# Minibinder substitutions against a Spirosoma LytR/AlgR regulator

The target is a LytR/AlgR family response regulator transcription factor from Spirosoma, possibly a single domain of it.

Target sequence: MNAPLPPLSKLIKIPGIASPVQSETISHFEGFGNYSRLFFLGKSAPVVVSQTLKLFELQLPNFLRVSKSHLVNPQHIISLDNLKGRSNQLTLSNEVFVPVSRRRIDGIRTQLSVQGVH

Starting binder: DRRYLAGLRRLIRLYERLLPRLNAQLQALRASGSGDAATIELIEEAMRDVAAQIRSLERQVRRRAQ

Folding the sequences together gives this model.
Amino acid sequence: MNAPLPPLSKLIKIPGIASPVQSETISHFEGFGNYSRLFFLGKSAPVVVSQTLKLFELQLPNFLRVSKSHLVNPQHIISLDNLKGRSNQLTLSNEVFVPVSRRRIDGIRTQLSVQGVH
Amino acid sequence: DRRYLAGLRRLIRLYERLLPRLNAQLQALRASGSGDAATIELIEEAMRDVAAQIRSLERQVRRRAQ
């Protein structure tokens, strides 16, 4: 039983969206003030919702808070790359690049290693 | 990079498993009669988006493998 398990899928109710959403269809959230931008897989335009990243993080414990401004679904992470100058960047399946804060990088690297992302 | 290719292939497998779950949700809503048209359209759109993402990842795999 030592192989990492994939994250469990979850139906989540999003403010302003009538039906529950499968968590696998969510790529990431981008926070700004008291709002979040919700990005769905395959869509370029976000949905703006009146809920903070902190509240989404509580509802989606499998998602990774990689910085003050980003909460990411690890199921959509292709890789974690070390950029010049020791910055670290996630590449998501839609070719979006998300910076990982220096304070959080070690915890994120550990979590991704468990999930088989290197 | 072999790690990047492995990541792409892992995601393709995950997305291929997601499609039947979305379809099951869609069929349950249609069968129950409780799903409204907007809800059904949202799920149908999500299925199209996932399918398109699979194709995009497959193209990336082909380019990097060749």

All structures and outcomes here are computed predictions, not measurements.

Candidate 1. The substitution p.Leu14Asn replaces a leucine in the binder's first helix that only grazes target Gln75. It is predicted to yield a much tighter binder and becomes the incumbent. Asn14 also only grazes Gln75, but binder Arg10 gains a hydrogen bond to the backbone of target Gly116, and binder Leu11 now rests against target Ile77. A small polar residue may help its neighbours settle, though the contacts at position 14 do not explain so large a gain.

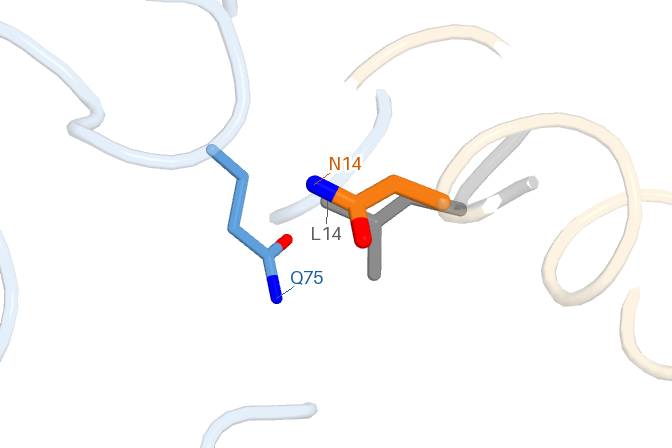
p.Leu14Asn beside target Gln75, with the old side chain gray, the new one orange and target residues blue. Dashes in these pictures mark polar contacts in a single prediction; the text counts only contacts that most of the models share.

Candidate 2. In the second helix, p.Glu45Ile replaces a glutamate that lies against target Lys43 and forms a salt bridge with it. With this substitution, predicted affinity falls. Ile45 hardly reaches the lysine, and the lost charge pair is the likely cost.

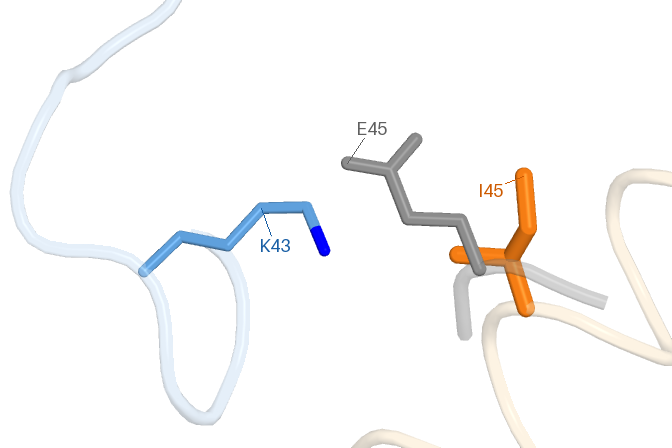
p.Glu45Ile beside target Lys43.

Candidate 3. This candidate combines p.Leu22Ala, p.Thr39Phe and p.Asp49Glu. The original residues contact target Gln22, Ser19 and Lys43 respectively, the last through a salt bridge. Together the substitutions strongly destabilize the modelled complex. No reliable binding arrangement emerges. Lost packing at position 22 or crowding at 39 could contribute, but the effects cannot be separated.

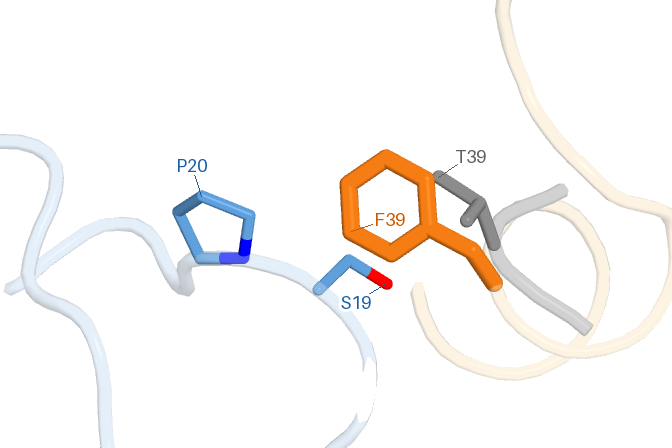
p.Thr39Phe, overlaid on the earlier design's pose, with target Ser19 and Pro20.

Candidate 4. The substitution p.Gly7Arg adds a long side chain where the first helix just brushes target Ile78. The binder is expected to hold the target less tightly. Arg7 hydrogen-bonds to the backbone of target Pro74 and Ile77 and lies against Ile78 and Val117. However, binder Arg10 loses its backbone bonds to target Ile77 and Ile78, and binder Tyr4 leaves target Thr91. The new arginine seems to compete with the existing one.

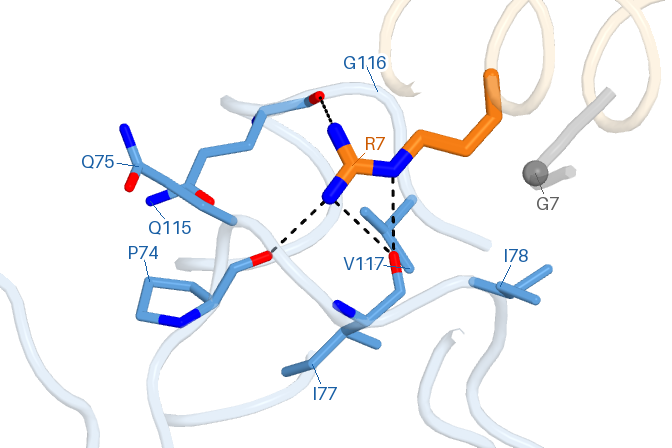
p.Gly7Arg with target Pro74, Ile77, Ile78 and Val117.

Candidate 5. Here p.Arg3Ile, p.Leu18Phe and p.Gln53Tyr come together. In the incumbent, Arg3 rests on target His118 and Leu18 on target Glu24, while Gln53 touches target Leu41 and hydrogen-bonds to the Ser93 backbone. The combination yields a far looser binder in the prediction. The model cannot place it with confidence. Either new aromatic ring might crowd the interface, but no single substitution can be blamed.

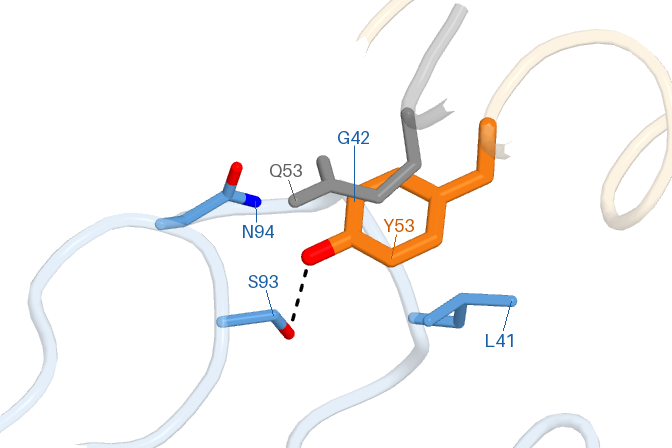
p.Gln53Tyr with target Leu41, Gly42, Ser93 and Asn94.

Candidate 6. The substitutions are p.Tyr4Val, p.Leu18Asp and p.Leu42Phe. Tyr4 covers target Ile78 and Thr91, Leu18 meets target Glu24, and Leu42 sits loosely by target Ile17, Ser19 and Val21. With all three introduced, computed affinity drops sharply. The binder's position becomes uncertain. Valine offers less surface than tyrosine, and Asp18 could repel target Glu24, though neither effect is isolated.

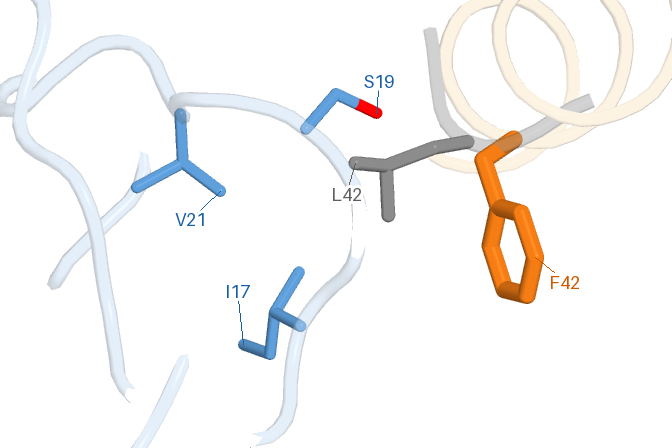
p.Leu42Phe, overlaid on the earlier design's pose, with target Ile17, Ser19 and Val21.

Candidate 7. The substitution p.Leu11Tyr changes a leucine nestled among target His76, Ile77, Ile78 and Ser93. It is predicted to destabilize the complex severely. No dependable structure of the complex results. This enclosed site probably fits leucine closely and cannot accept a long, rigid ring.

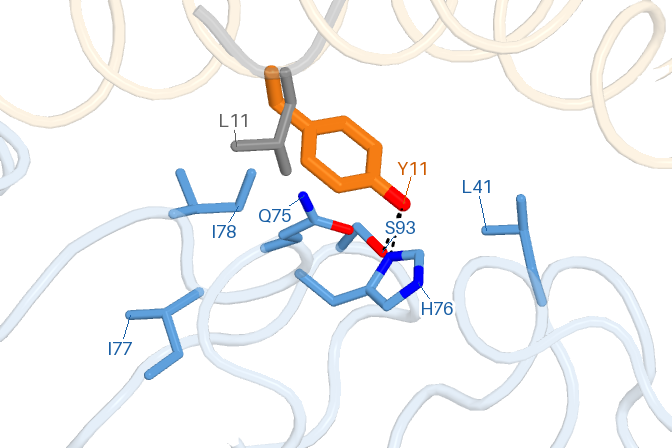
p.Leu11Tyr with target His76, Ile77, Ile78 and Ser93.

Candidate 8. This candidate carries p.Arg3Ala, p.Arg10Phe and p.Arg21Glu. Arg3 touches target His118. Arg10 hydrogen-bonds to the backbone of target Ile77, Ile78 and Gly116, and lies along Gly116 and Val117. Arg21 bonds to target Ser9 and forms a salt bridge with Glu24. The altered binder is expected to bind far less tightly. Its placement is unresolved. Phenylalanine has no side-chain hydrogen-bond donor, and Glu21 would face a like charge, so either could contribute.

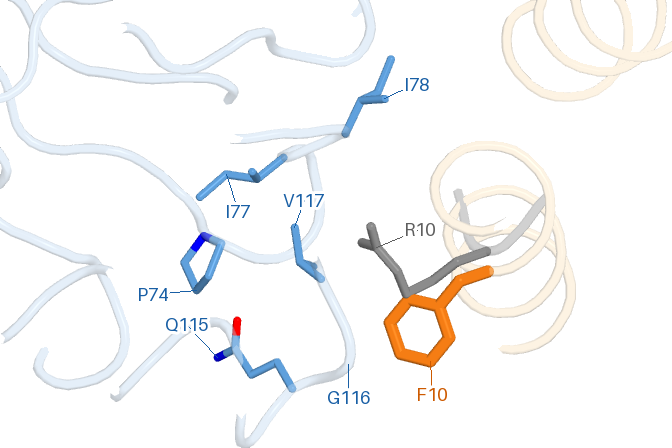
p.Arg10Phe with target Ile77, Ile78, Gly116 and Val117.

Candidate 9. The substitutions p.Leu18Asn, p.Arg21Tyr and p.Thr39Ile affect both binder residues that meet target Glu24, as well as the threonine on target Ser19. They are predicted to yield a much looser binder. The model settles on no trustworthy arrangement. Giving up both the packing and the salt bridge at Glu24 is a plausible cause, although position 39 may also matter.

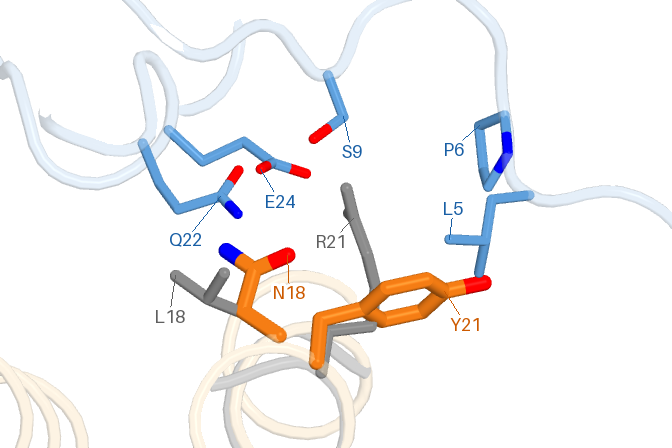
p.Arg21Tyr and p.Leu18Asn, overlaid on the earlier design's pose, with target Ser9, Gln22 and Glu24.

Candidate 10. The substitution p.Tyr15Ile replaces a tyrosine that presses against target Leu41, His76 and Ser93 and hydrogen-bonds to the last two. Predicted affinity falls steeply. The binder can no longer be placed reliably. Isoleucine has neither the ring's reach nor its hydroxyl, and the site probably relies on that combination.

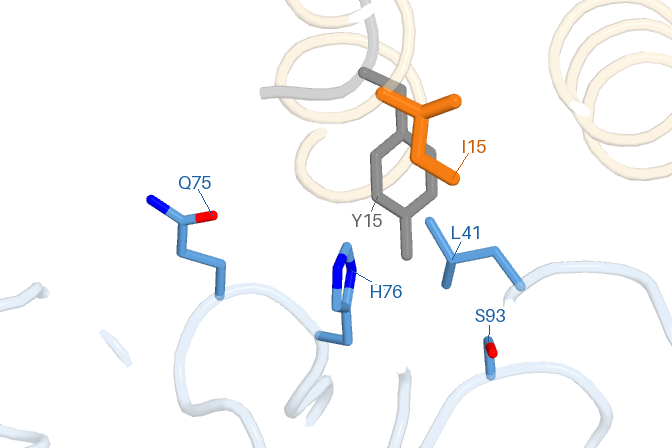
p.Tyr15Ile with target Leu41, His76 and Ser93.

Candidate 11. The substitution p.Gly7Ala adds a methyl group at the glycine that skims target Ile78. It greatly destabilizes the computed complex. No clear binding mode remains. The helix may need to approach closely here, but arginine costs less despite being larger, so neither size nor the contacts explain the result well.

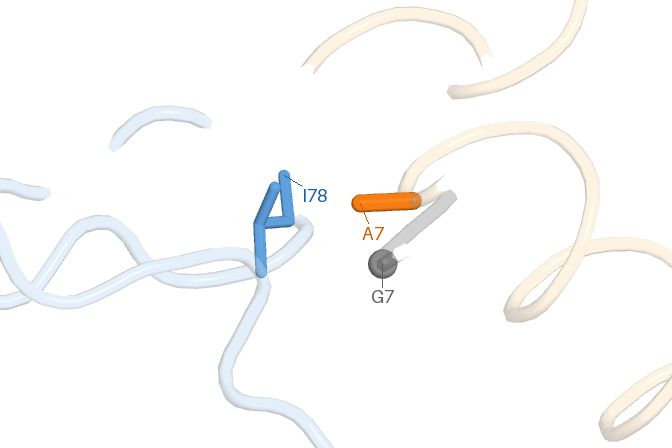
p.Gly7Ala beside target Ile78.

Candidate 12. This candidate combines p.Arg3Ile, p.Leu11Ile and p.Gln53Glu. Arg3 contacts target His118, Leu11 fills the site around target His76 to Ile78, and Gln53 touches target Leu41 and bonds to the Ser93 backbone. The binder is expected to bind much less tightly. Its modelled position is unreliable. Isoleucine branches closer to the backbone than leucine, and glutamate lacks glutamine's donor group, but their shares of the loss are unknown.

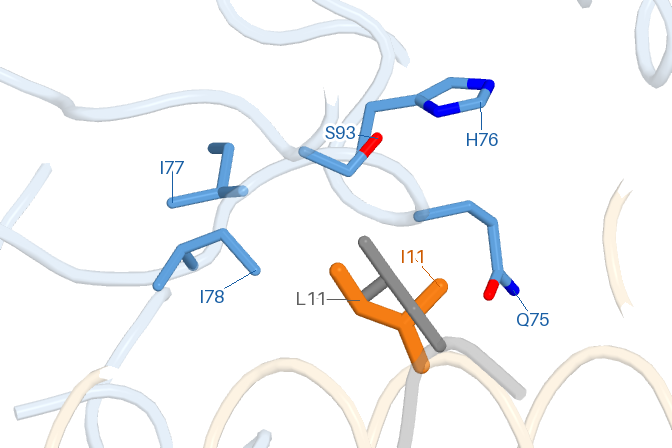
p.Leu11Ile with target His76, Ile77, Ile78 and Ser93.

Candidate 13. The substitution p.Asn14Asp puts a negative charge on the residue lightly touching target Gln75. It yields a looser binder in the prediction. Asp14 keeps no consistent contact with the target. Since asparagine outperforms both leucine and aspartate, the position seems to prefer a neutral polar group that can donate a hydrogen bond.

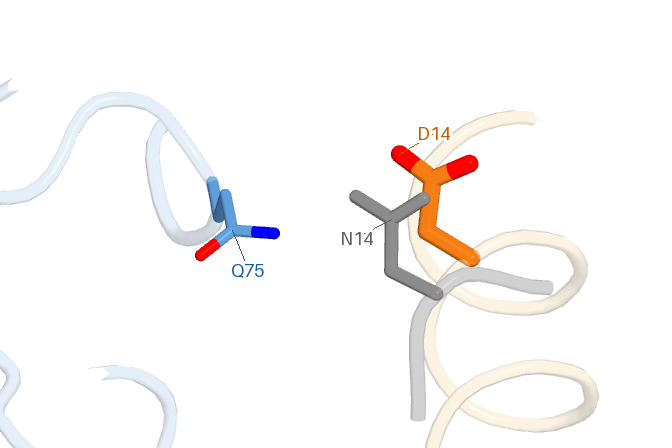
p.Asn14Asp beside target Gln75.

Candidate 14. Here the substitutions are p.Arg10Glu, p.Leu11Asn and p.Gln25Met. Arg10 bonds to the target backbone at Ile77, Ile78 and Gly116, Leu11 packs alongside it, and Gln25 hydrogen-bonds to target Gln22. Computed affinity falls a long way. The model finds no convincing fit. The set removes hydrogen-bond donors at positions 10 and 25 and makes a hydrophobic contact polar, any of which could be responsible.

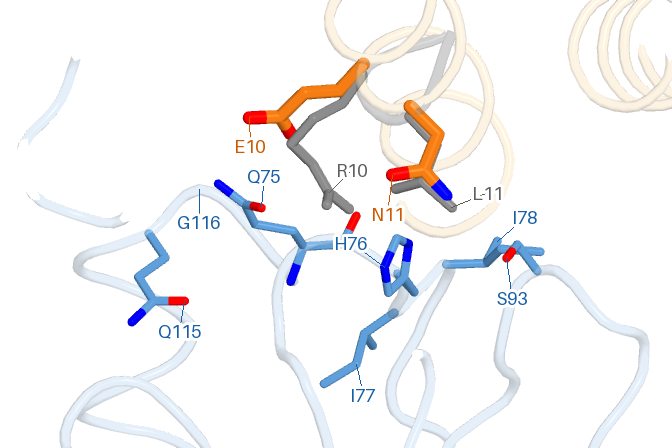
p.Arg10Glu and p.Leu11Asn, overlaid on the earlier design's pose, with target His76, Ile77, Ile78 and Gly116.

Candidate 15. The substitutions p.Thr39Glu, p.Asp49Asn and p.Gln60Arg all lie in the second helix. Thr39 rests on target Ser19, Asp49 pairs with target Lys43, and Gln60 has no stable contact in the incumbent. The set stabilizes the predicted complex, and all three substitutions carry forward. Glu39 touches target Ala18 as well as Ser19, and Arg60 hydrogen-bonds to the target Ser93 backbone. Asn49 gives up the salt bridge and only skims target Leu41, Gly42 and Lys43. Elsewhere, binder Gln25 bonds to the target Pro20 backbone and binder Leu42 meets target Ile17, while binder Tyr4 leaves target Thr91. The new contacts apparently outweigh the losses, though no substitution can be credited alone.

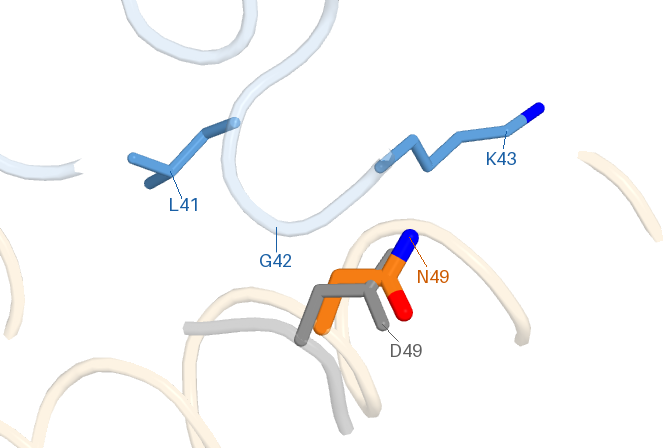
p.Asp49Asn with target Leu41, Gly42 and Lys43.

Candidate 16. The substitution p.Tyr15Trp enlarges the ring that lies on target Leu41 and His76 and hydrogen-bonds to His76 and Ser93. The binder is expected to bind less tightly. It shifts on the target, with Trp15 against target Glu24, Gln75 and His76 and bonded to the Gln75 backbone. Binder Leu18 moves from target Glu24 to Pro6, whose backbone binder Arg21 now bonds to. Binder Leu11 loses target Ser93, and binder Asn14 loses the hydrogen bond it makes to the target Gln75 backbone in the incumbent. Like isoleucine, tryptophan apparently cannot reproduce tyrosine's shape and hydroxyl bonds.

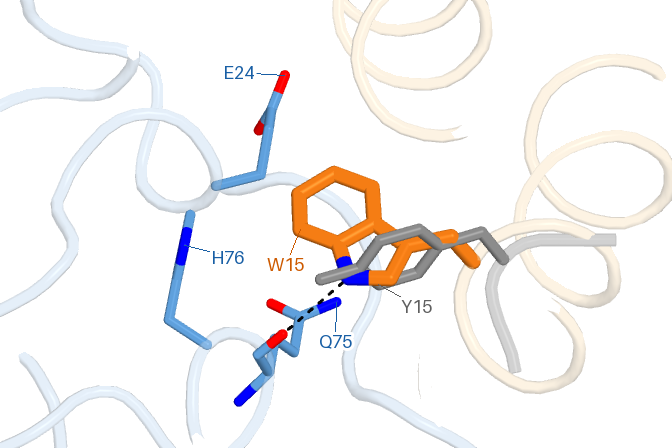
p.Tyr15Trp, with the old binder overlaid on the new pose, beside target Glu24, Gln75 and His76.

Candidate 17. The substitution p.Ala46Leu lengthens a second-helix residue that scarcely reaches target Thr25. It is predicted to yield a tighter binder and becomes the incumbent. Leu46 packs against target Val21, Thr25 and Phe40, probably filling a largely hydrophobic space that alanine leaves open. Binder Leu18 also gains contact with target Gln22, while binder Glu39 and Leu42 lose target Ala18 and Ile17 respectively.

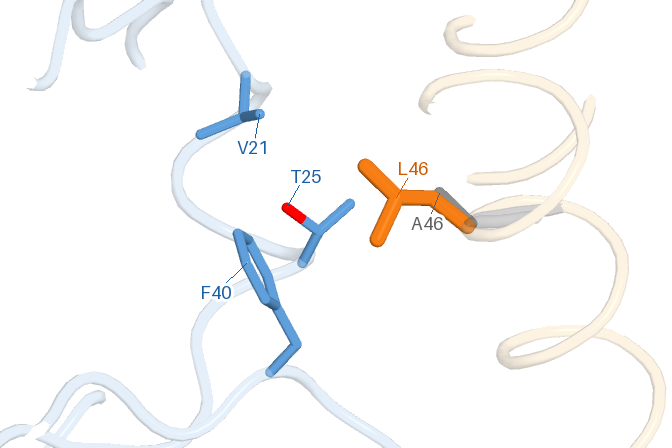
p.Ala46Leu with target Val21, Thr25 and Phe40.

Candidate 17 is the best design overall and is predicted to bind far better than the starting binder, with a confidently modelled interface. It carries p.Leu14Asn, p.Thr39Glu, p.Ala46Leu, p.Asp49Asn and p.Gln60Arg.

Final binder: DRRYLAGLRRLIRNYERLLPRLNAQLQALRASGSGDAAEIELIEELMRNVAAQIRSLERRVRRRAQ

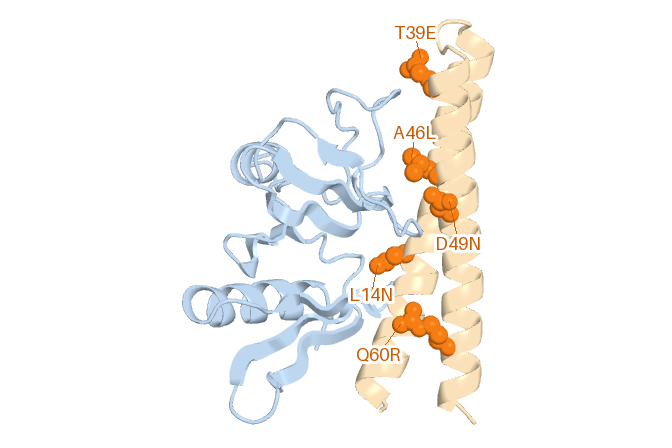
The whole final complex, with the target pale blue, the binder pale orange and side chains that differ from the start as orange spheres.

On the binder's first helix, the predictions favor leucine at 11 against target His76, Ile77 and Ser93, and tyrosine at 15 for its packing and hydrogen bonds around target His76. They also favor glycine at 7 and a neutral amide at 14, which bonds to the target Gln75 backbone in the final model. Arg10, bonded to the target Ile77 and Ile78 backbone, and Leu18 and Arg21, both at target Glu24, look worth keeping, although they are only ever replaced in combinations.

On the second helix, the predictions favor a hydrophobic leucine at 46 against target Val21, Thr25 and Phe40, and an acidic residue at 45 for target Lys43. Gln53 and Arg60 both bond to the target Ser93 backbone, and in the final model Arg60 also forms a salt bridge with target Glu95. Glu39, Asn49 and Arg60 are supported only as a set. The models disfavor adding a side chain at 7, a bulky ring at 11, a negative charge at 14, isoleucine or tryptophan at 15, and new contacts that displace established ones.